# A nanobody against archaeal translation initiation factor 1A

The surface this nanobody covers on archaeal translation initiation factor 1A is a largely hydrophobic patch of strands, bordered by loops that offer acidic side chains and exposed backbone. All structures here come from modelling, and every effect on binding is computed from them, not measured.

Target sequence: MQRRSHKKKKTPEAPITRVRLPHEDEGEMFGIVAQLHGSNQIRIACADGQERMCRIPGKMRKRVWMRQNDLVIVKLWDFQPSKADVVWRFLGNQVEWLRRNGHLEGLSI

Starting nanobody: QVQLVETGGGLVQPGGSLRLSCTASGFTSRYGVMNWVRQAPGKGLEWLSGISVRYGTTSYADSVKGRFTISRDNAKNTLYLQMNSLQPDDTAVYFCARSGPMMAGGDTGGMEYWGQGTQVTVSS

Predicted starting complex, target first:
């Protein structure tokens, strides 16, 4: 049995050790899915107090099913910040990780 | 302990300008929206404007768009409302209020904290 590397002073494989965070310097923020509109548009209540009709990129649309009240990350369009793209959707265990680690403090979820 | 304190109200002539201030203290959340709301004599609450604490995003009611400007000074924890082209029907008590970030805009029922209000009177 091969000895494990010493830089593996880590817990056994945990399902959640890192969760994607918004890159605010790139125009990203948290949002909550408010309403689905067809296959590629969704109304999102964003963390800056604005509700936006957001686009779901085609790659994501094939892989991810959005539901009302899902937590997401949106990215605002550079020159039209009233619009945004969805760039990430959190699963329930990821949302709980964010909450435990203080990333959702002040959000109503 | 959370406090919101409005100042800057007073009497102004029609067509005049006034700047309201709201000093906020005791808030620790990274998220939230600071709002201005008014109540004219015998009327209900009217949401006027909001600004995101973290992101600085602003929004305005149609009734004041183009005349009122919301802003915030992070260093002083102070919210401002610059009011221009004031008319007698702008006479009201003006409140500073704080809401959560993911509320529908314009819903005064979702304000979690309120100041005491400052009177603005526009009269000849």
């Amino acid at each position: 049995m091969q000895r494990r590397s010493h830089k593996k002073k880590k817990t056994p494989e945990a399902p959640i050790t890192r969760v994607r965070l918004p890159h605010e310097d790139e125009g990203e923020m948290f949002g909550i899915v408010a309403q689905l509109h067809g296959s590629n548009q969704i109304r999102i209540a964003c963390a800056d107090g604005q509700e936006r009709m957001c686009r779901i990129p085609g790659k994501m649309r094939k892989r991810v099913w959005m539901r009302q009240n899902d937590l997401v990350i949106v990215k605002l369009w550079d020159f039209q910040p009233s619009k945004a793209d969805v760039v990430w959707r959190f699963l329930g265990n990821q949302v709980e990780w964010l909450r435990r680690n203080g990333h959702l403090e002040g959000l109503s979820i | 302990q959370v406090q919101l304190v409005e100042t800057g109200g007073g009497l102004v002539q029609p067509g005049g300008s006034l700047r309201l201030s709201c000093t906020a203290s005791g808030f620790t959340s990274r998220y939230g929206v600071m709002n201005w709301v008014r109540q004219a004599p015998g009327k209900g609450l009217e949401w006027l404007s909001g600004i995101s604490v973290r992101y600085g995003t602003t929004s305005y009611a149609d009734s004041v768009k183009g005349r009122f400007t919301i802003s915030r000074d992070n260093a002083k924890n102070t919210l401002y409302l610059q009011m221009n082209s004031l008319q007698p029907d702008d006479t009201a008590v003006y409140f500073c209020a704080r809401s959560g970030p993911m509320m529908a805009g314009g819903d005064t029922g979702g304000m979690e904290y309120w100041g005491q209000g400052t009177q603005v009177t526009v009269s000849s």

Numbering runs sequentially along each chain and follows no antibody scheme. At the start, the binder's CDR1 loop rests Tyr31 against target Ala47, Gly106 and Leu107. CDR2 faces target Glu24 and Asp48, while CDR3 lays Met102 across the strands. Each mutant is made from, and compared with, the best sequence so far, called the working design.

## CDR2 and the acidic loops

What happens if the binder takes p.Thr57Arg? This mutant is expected to be a much weaker binder and is set aside. Thr57 hydrogen-bonds to target Asp48 and fits against target Gln50. Arginine might seem to suit an acidic neighbour, but it may be too long here. The mutant cannot be placed reliably on the target, so that remains an inference.

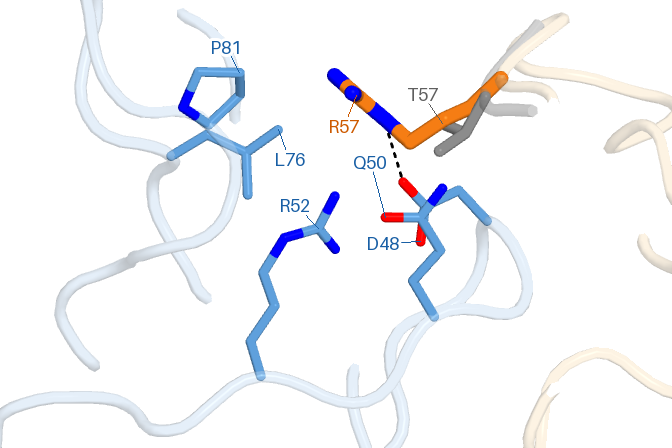
The change p.Thr57Arg, with the old side chain gray, the new one orange and target residues, including Asp48 and Gln50, blue. The close-ups each come from a single predicted structure, whose polar contacts are dashed; the discussion ignores those that don't recur across predictions.

How do p.Val33Asn, p.Ser52Tyr and p.Arg54Asn fare together? They are predicted to be very harmful. Ser52 lies against target Asp48, Val33 grazes the same loop, and Arg54 forms a salt bridge with target Glu24. Crowding or loss of charge could be responsible, but no dependable model of the new complex emerges.

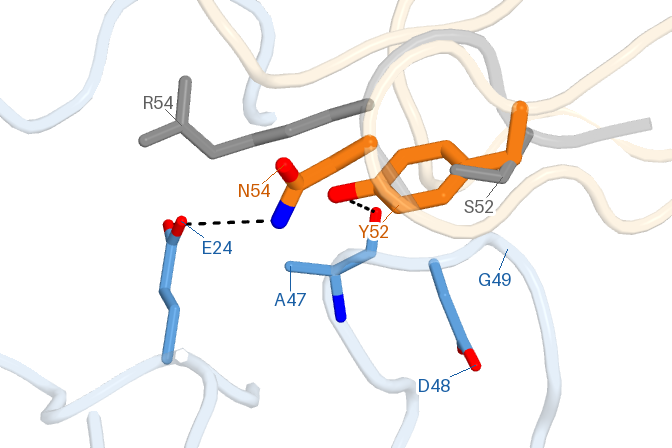
The changes p.Ser52Tyr and p.Arg54Asn beside target Glu24, Ala47, Asp48 and Gly49.

## CDR3 over the strands

Does p.Met102Leu make a difference? It is predicted to be harmless but no gain, so methionine stays. Met102 reaches target Phe30 through Ile32, Ala45 through Ala47, and Leu107. Leucine keeps only Ile32, Ala45 and Leu107 of that patch. A new hydrogen bond from binder Ser29 to the backbone of target Glu105 may help compensate.

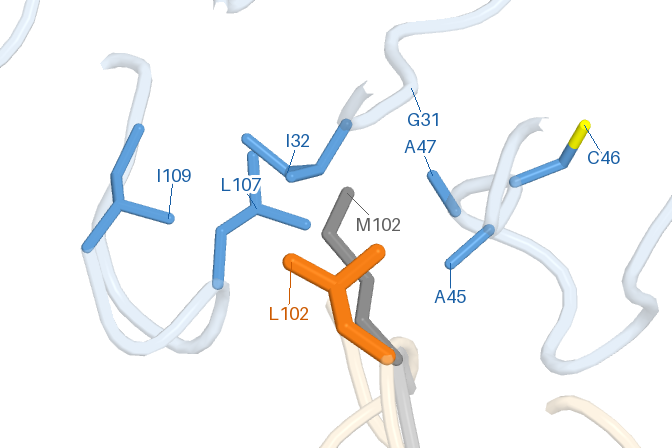
The change p.Met102Leu among target residues including Ile32, Ala45 and Leu107.

## CDR1 and CDR2 side by side

What follows from p.Ser29Pro, p.Tyr31Ala and p.Arg54Thr? A much weaker binder is expected, and its position on the target is uncertain. Alanine lacks the ring that covers target Ala47, Gly106 and Leu107, threonine cannot form the salt bridge to target Glu24, and proline may reshape CDR1. Any of these could contribute.

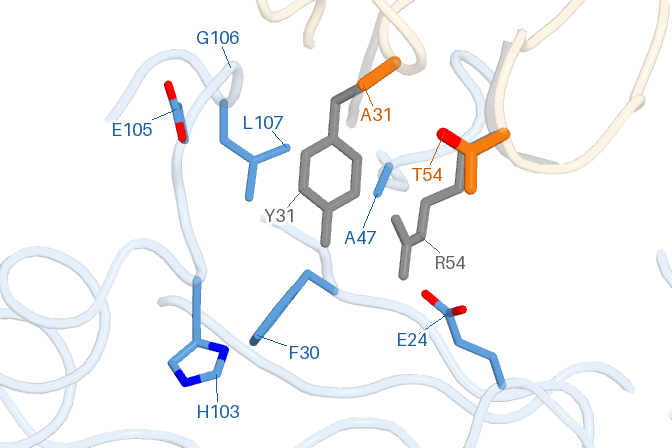
The changes p.Tyr31Ala and p.Arg54Thr, overlaid on the earlier pose, near target Glu24, Ala47 and Leu107.

And if the changes are p.Arg30Asn, p.Val33Asp and p.Ser52Asn? The set is predicted to be very harmful, leaving the starting sequence as the working design. Aspartate at position 33 would bring negative charge near target Asp48, so repulsion is plausible, though the modelled complex is too uncertain to show it.

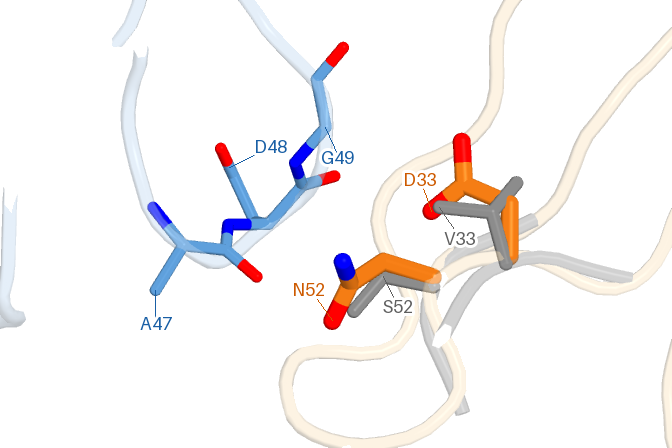
The changes p.Ser52Asn and p.Val33Asp, overlaid on the earlier pose, with target Ala47, Asp48 and Gly49.

## Around target Gly49

What does p.Met103Ser do? It is predicted to be helpful and enters the working design. Both side chains only brush target Gly49, while binder Pro101 loses contact with target Gly106 and Met102 with target Phe30. The contacts do not explain the gain, though a small polar residue may suit a position with so little to cover.

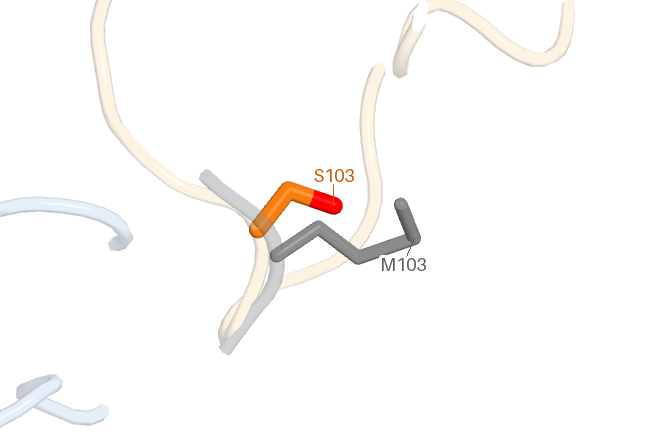
The change p.Met103Ser, with no target residue near enough to draw.

Where do p.Val33Ile, p.Arg54Lys and p.Pro101Ala lead? This mutant is expected to be a stronger binder, and all three changes are carried forward. The larger Ile33 settles against target Gly49, and Lys54 preserves the salt bridge to target Glu24. Alanine, which has the backbone NH that proline lacks, keeps a backbone hydrogen bond with target Gly49 and adds one with Gly106. Binder Glu112 also gains a bond to target Ser108. No single change can claim the credit.

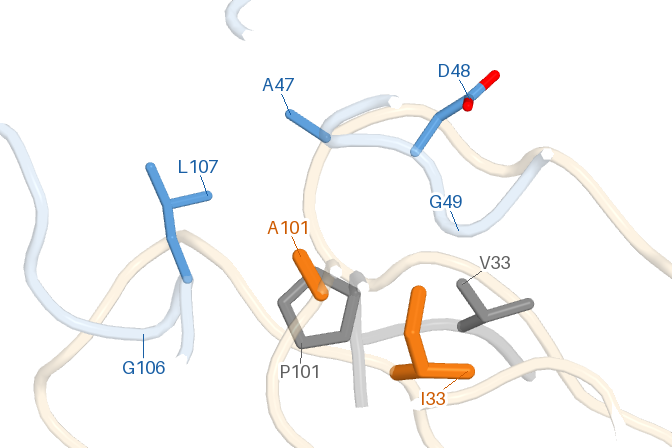
The changes p.Pro101Ala and p.Val33Ile near target Ala47, Gly49 and Gly106.

What of p.Ser59Asn, p.Ala101Pro and p.Ser103Asp? Together they are predicted to be very harmful and are dropped. Position 101 loses its backbone bonds to target Gly49 and Gly106, and Met102 draws away from target Phe30, Gly31 and Ala47. Asn59 and Asp103 hardly meet the target. CDR3 seems less well seated, although proline alone is a doubtful culprit, since earlier working designs carry it.

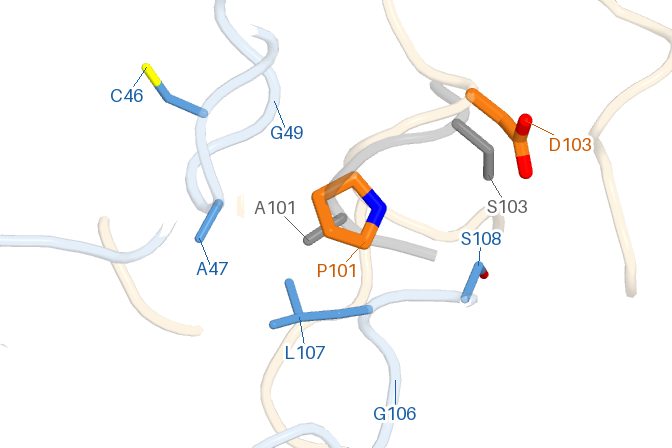
The changes p.Ala101Pro and p.Ser103Asp with target Gly49, Gly106 and Ser108.

## CDR2 beside target Asp48 and Gln50

How does the binder respond to p.Tyr55Ala, p.Thr57Lys and p.Thr58Gly? It is expected to be much weaker. The hydrogen bond from Tyr55 to target Glu24 disappears, along with its packing against target Met29, Ala47 and Asp48. Neither Lys57 nor Gly58 holds a lasting contact. Binder Arg30 gains a salt bridge to target Glu24, apparently too little to make up the loss.

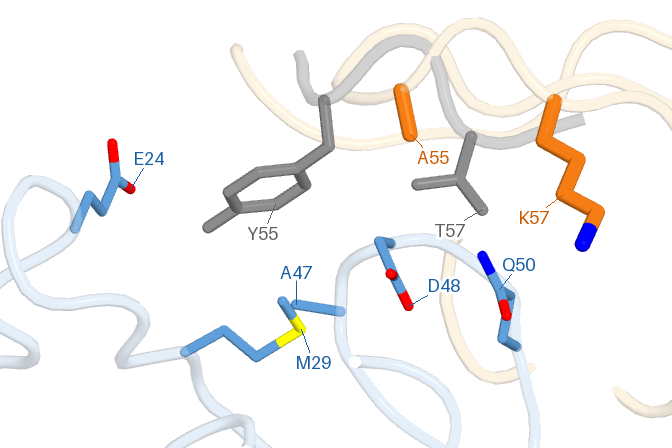
The changes p.Tyr55Ala and p.Thr57Lys facing target Glu24, Met29, Asp48 and Gln50.

Which way does p.Thr58Tyr move things? It is predicted to be harmful, so threonine stays. Tyr58 gains a hydrogen bond through its backbone to target Gln50. Its neighbour Thr57 stops resting on that glutamine and bonds to the backbone of target Asp48. Extra hydrogen bonds may not repay a disturbed fit.

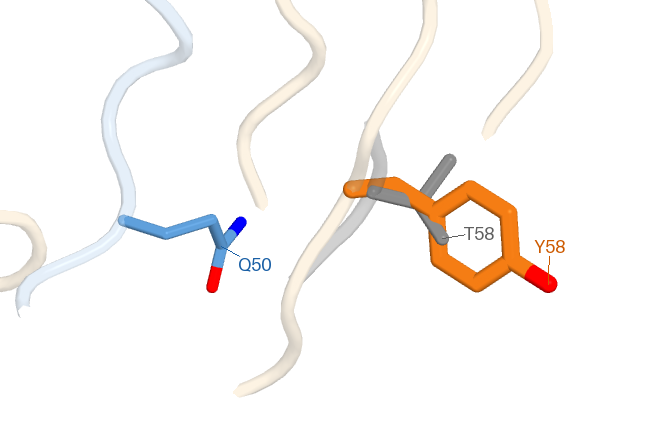
The change p.Thr58Tyr next to target Gln50.

## CDR3 and the target's C-terminal loop

What comes of p.Gly100Ser? It is predicted to be harmless, without benefit, and is not kept. Glycine only skims target Gly106 through Ser108, whereas serine touches and hydrogen-bonds to target Ser108. Meanwhile binder Glu112 loses its own bond to that residue and Ala101 leaves target Leu107, which suggests an even trade.

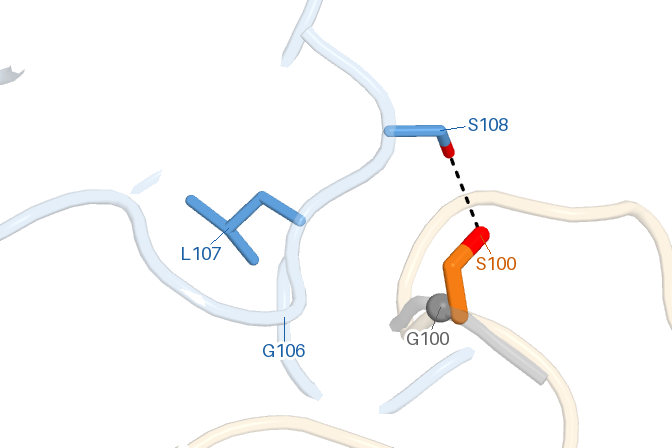
The change p.Gly100Ser alongside target Gly106, Leu107 and Ser108.

How about p.Ser29Lys, p.Gly100Thr and p.Ala101Gln? The result is expected to be a much weaker binder. Lys29 gives up serine's bond to target Glu105, Thr100 makes little contact, and Gln101 loses the backbone bonds to target Gly49 and Gly106. Met102 also lifts off target Phe30 through Ile32. Larger side chains may displace CDR3, despite new CDR1 contacts with target Leu104 and Glu105.

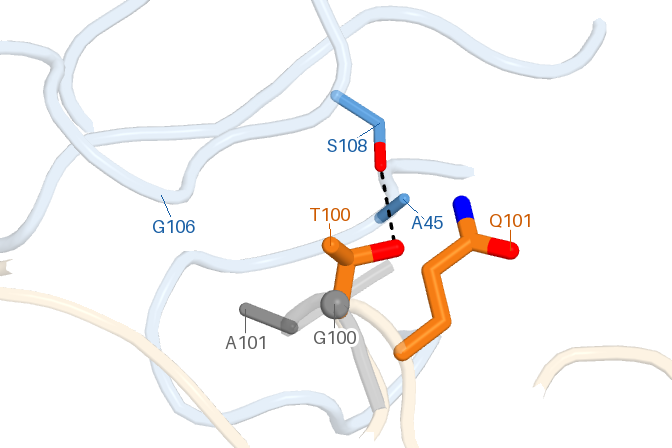
The changes p.Ala101Gln and p.Gly100Thr, with the old binder overlaid on the new pose, near target Ala45, Gly106 and Ser108.

What should we expect from p.Lys54Arg, p.Gly100Ser and p.Ala101Pro? The combination is predicted to be helpful and becomes the working design. Arg54 adds close packing to the salt bridge with target Glu24, and Ser100 bonds to the backbone of target Leu107. Pro101 forfeits alanine's backbone bonds, but binder Arg30 and Tyr31 gain backbone bonds with target Glu105, and Arg30 also bonds to target His103. Since Ser100 alone makes no predicted difference, the benefit seems to need at least one of its companions.

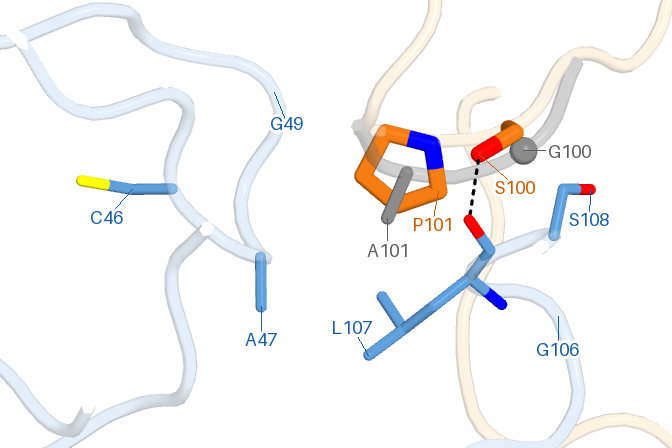
The changes p.Ala101Pro and p.Gly100Ser near target Ala47, Gly106 and Leu107.

Where does the design stand with p.Ser59Asp, p.Ser100Arg and p.Pro101Gly? A much weaker binder is expected. Arg100 bonds to the backbone of target Gly106 and Leu107, but Gly101 no longer covers target Ala47 and Leu107, and Asp59 finds no stable partner. Binder Arg30 and Glu112 lose their hydrogen bonds too. Glycine may loosen the loop, though its share cannot be separated out.

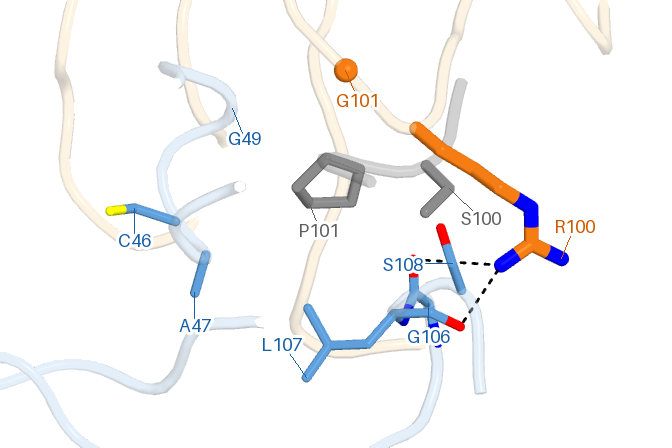
The changes p.Pro101Gly and p.Ser100Arg with target Ala47, Gly49, Gly106 and Leu107.

## The hydrophobic patch and its rim

How does p.Met102Leu behave in this working design? Again it is predicted to be harmless, with no advantage, and methionine remains. Leucine holds target Ile32, Ala45 and Leu107 while releasing Gly31, Cys46 and Ala47. The hydrophobic contacts that both side chains share are probably the ones that matter most.

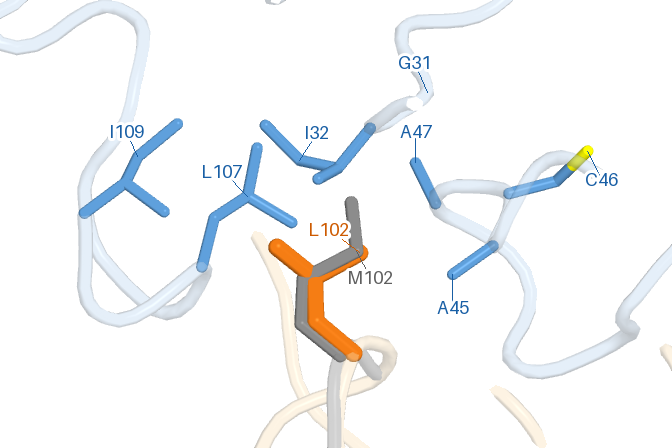
The change p.Met102Leu against target residues including Ile32, Ala45, Cys46 and Leu107.

What is the effect of p.Thr28Lys, p.Arg30Tyr and p.Tyr31Trp? They are predicted to be very harmful. Tryptophan retains most of tyrosine's footprint, including target Phe30, Ala47 and Leu107, but neither Lys28 nor Tyr30 stays in contact. Losing the bonds from Arg30 to target His103 and Glu105 is one plausible cause.

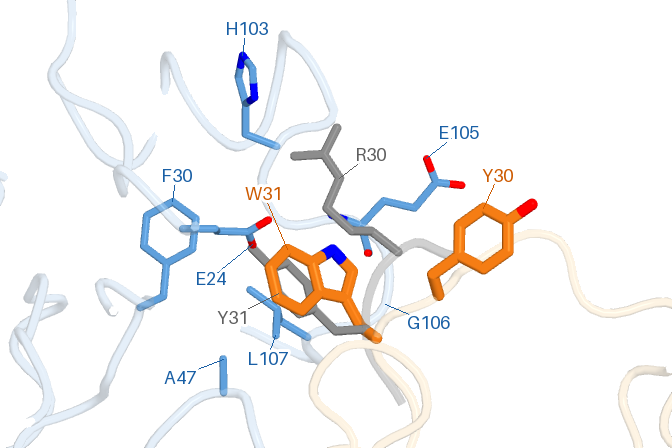
The changes p.Tyr31Trp and p.Arg30Tyr near target Phe30, His103 and Glu105.

Does p.Ile33Asn shift the balance? The mutant is expected to be a weaker binder, so isoleucine stays. Asparagine only grazes target Asp48 and Gly49, where isoleucine sits closely against the glycine. Binder Arg30 also loses its hydrogen bonds, and Tyr31 leaves target Phe30. A hydrophobic side chain here may help hold CDR1 in place.

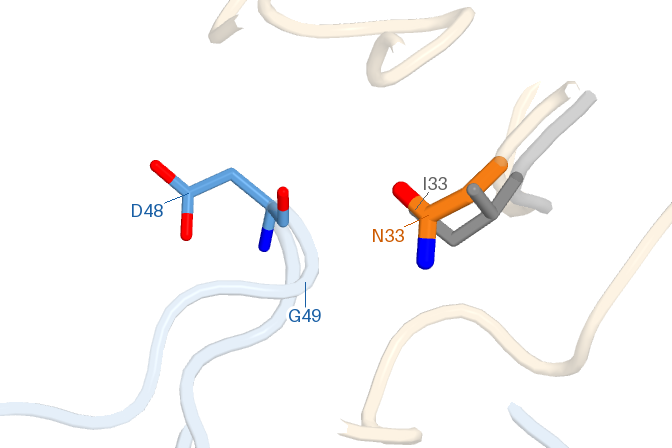
The change p.Ile33Asn beside target Asp48 and Gly49.

What do p.Arg30Asn, p.Thr57Val and p.Met102Gly bring? This set is predicted to be very harmful and is not adopted. Asn30 lets go of target His103 and Glu105. Valine keeps threonine's packing but has no hydroxyl for target Asp48, and glycine leaves the hydrophobic patch almost bare. All three loops lose something, so the blame cannot be assigned to one.

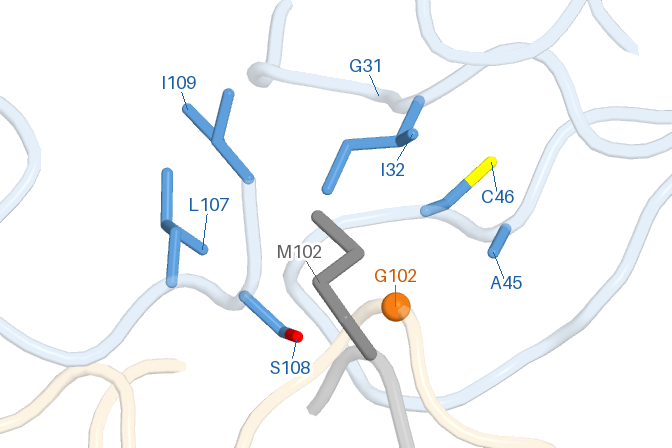
The change p.Met102Gly over target residues including Ile32, Ala45 and Leu107.

## The whole interface

The best design in the series differs from the start by p.Val33Ile, p.Gly100Ser and p.Met103Ser, with Arg54 and Pro101 back as they began. It is expected to be a much stronger binder than the starting nanobody, and its interface is modelled with confidence.

Its sequence: QVQLVETGGGLVQPGGSLRLSCTASGFTSRYGIMNWVRQAPGKGLEWLSGISVRYGTTSYADSVKGRFTISRDNAKNTLYLQMNSLQPDDTAVYFCARSSPMSAGGDTGGMEYWGQGTQVTVSS

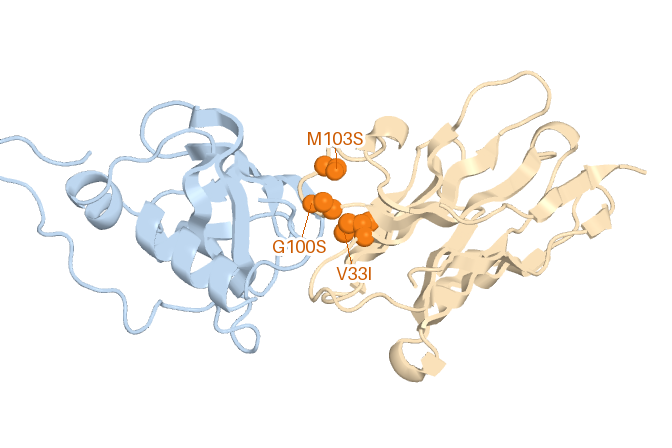
The final complex, with the target pale blue, the binder pale orange and side chains that differ from the start as orange spheres.

What, then, does this target want from a binder? At the centre, the predictions favor methionine or leucine at binder position 102, over target Ile32, Ala45 and Leu107. They favor compact neighbours: glycine or serine at 100, proline or alanine at 101, and serine over methionine at 103.

Along the acidic edge, the favored designs have arginine or lysine at 54 for target Glu24, Tyr55 spanning target Glu24 and Asp48, and the small hydroxyl-bearing Ser52 and Thr57 beside that aspartate. In CDR1, the predictions favor Ile33 against target Gly49, with Arg30 and the aromatic Tyr31 holding the target's C-terminal loop.

They disfavor long, positive side chains at 57, tyrosine at 58 and polar residues at 33. Mutants that strip the side chain from 31, 55, 101 or 102, or enlarge it at 52, also fare poorly in the predictions, although that evidence comes only from combined changes.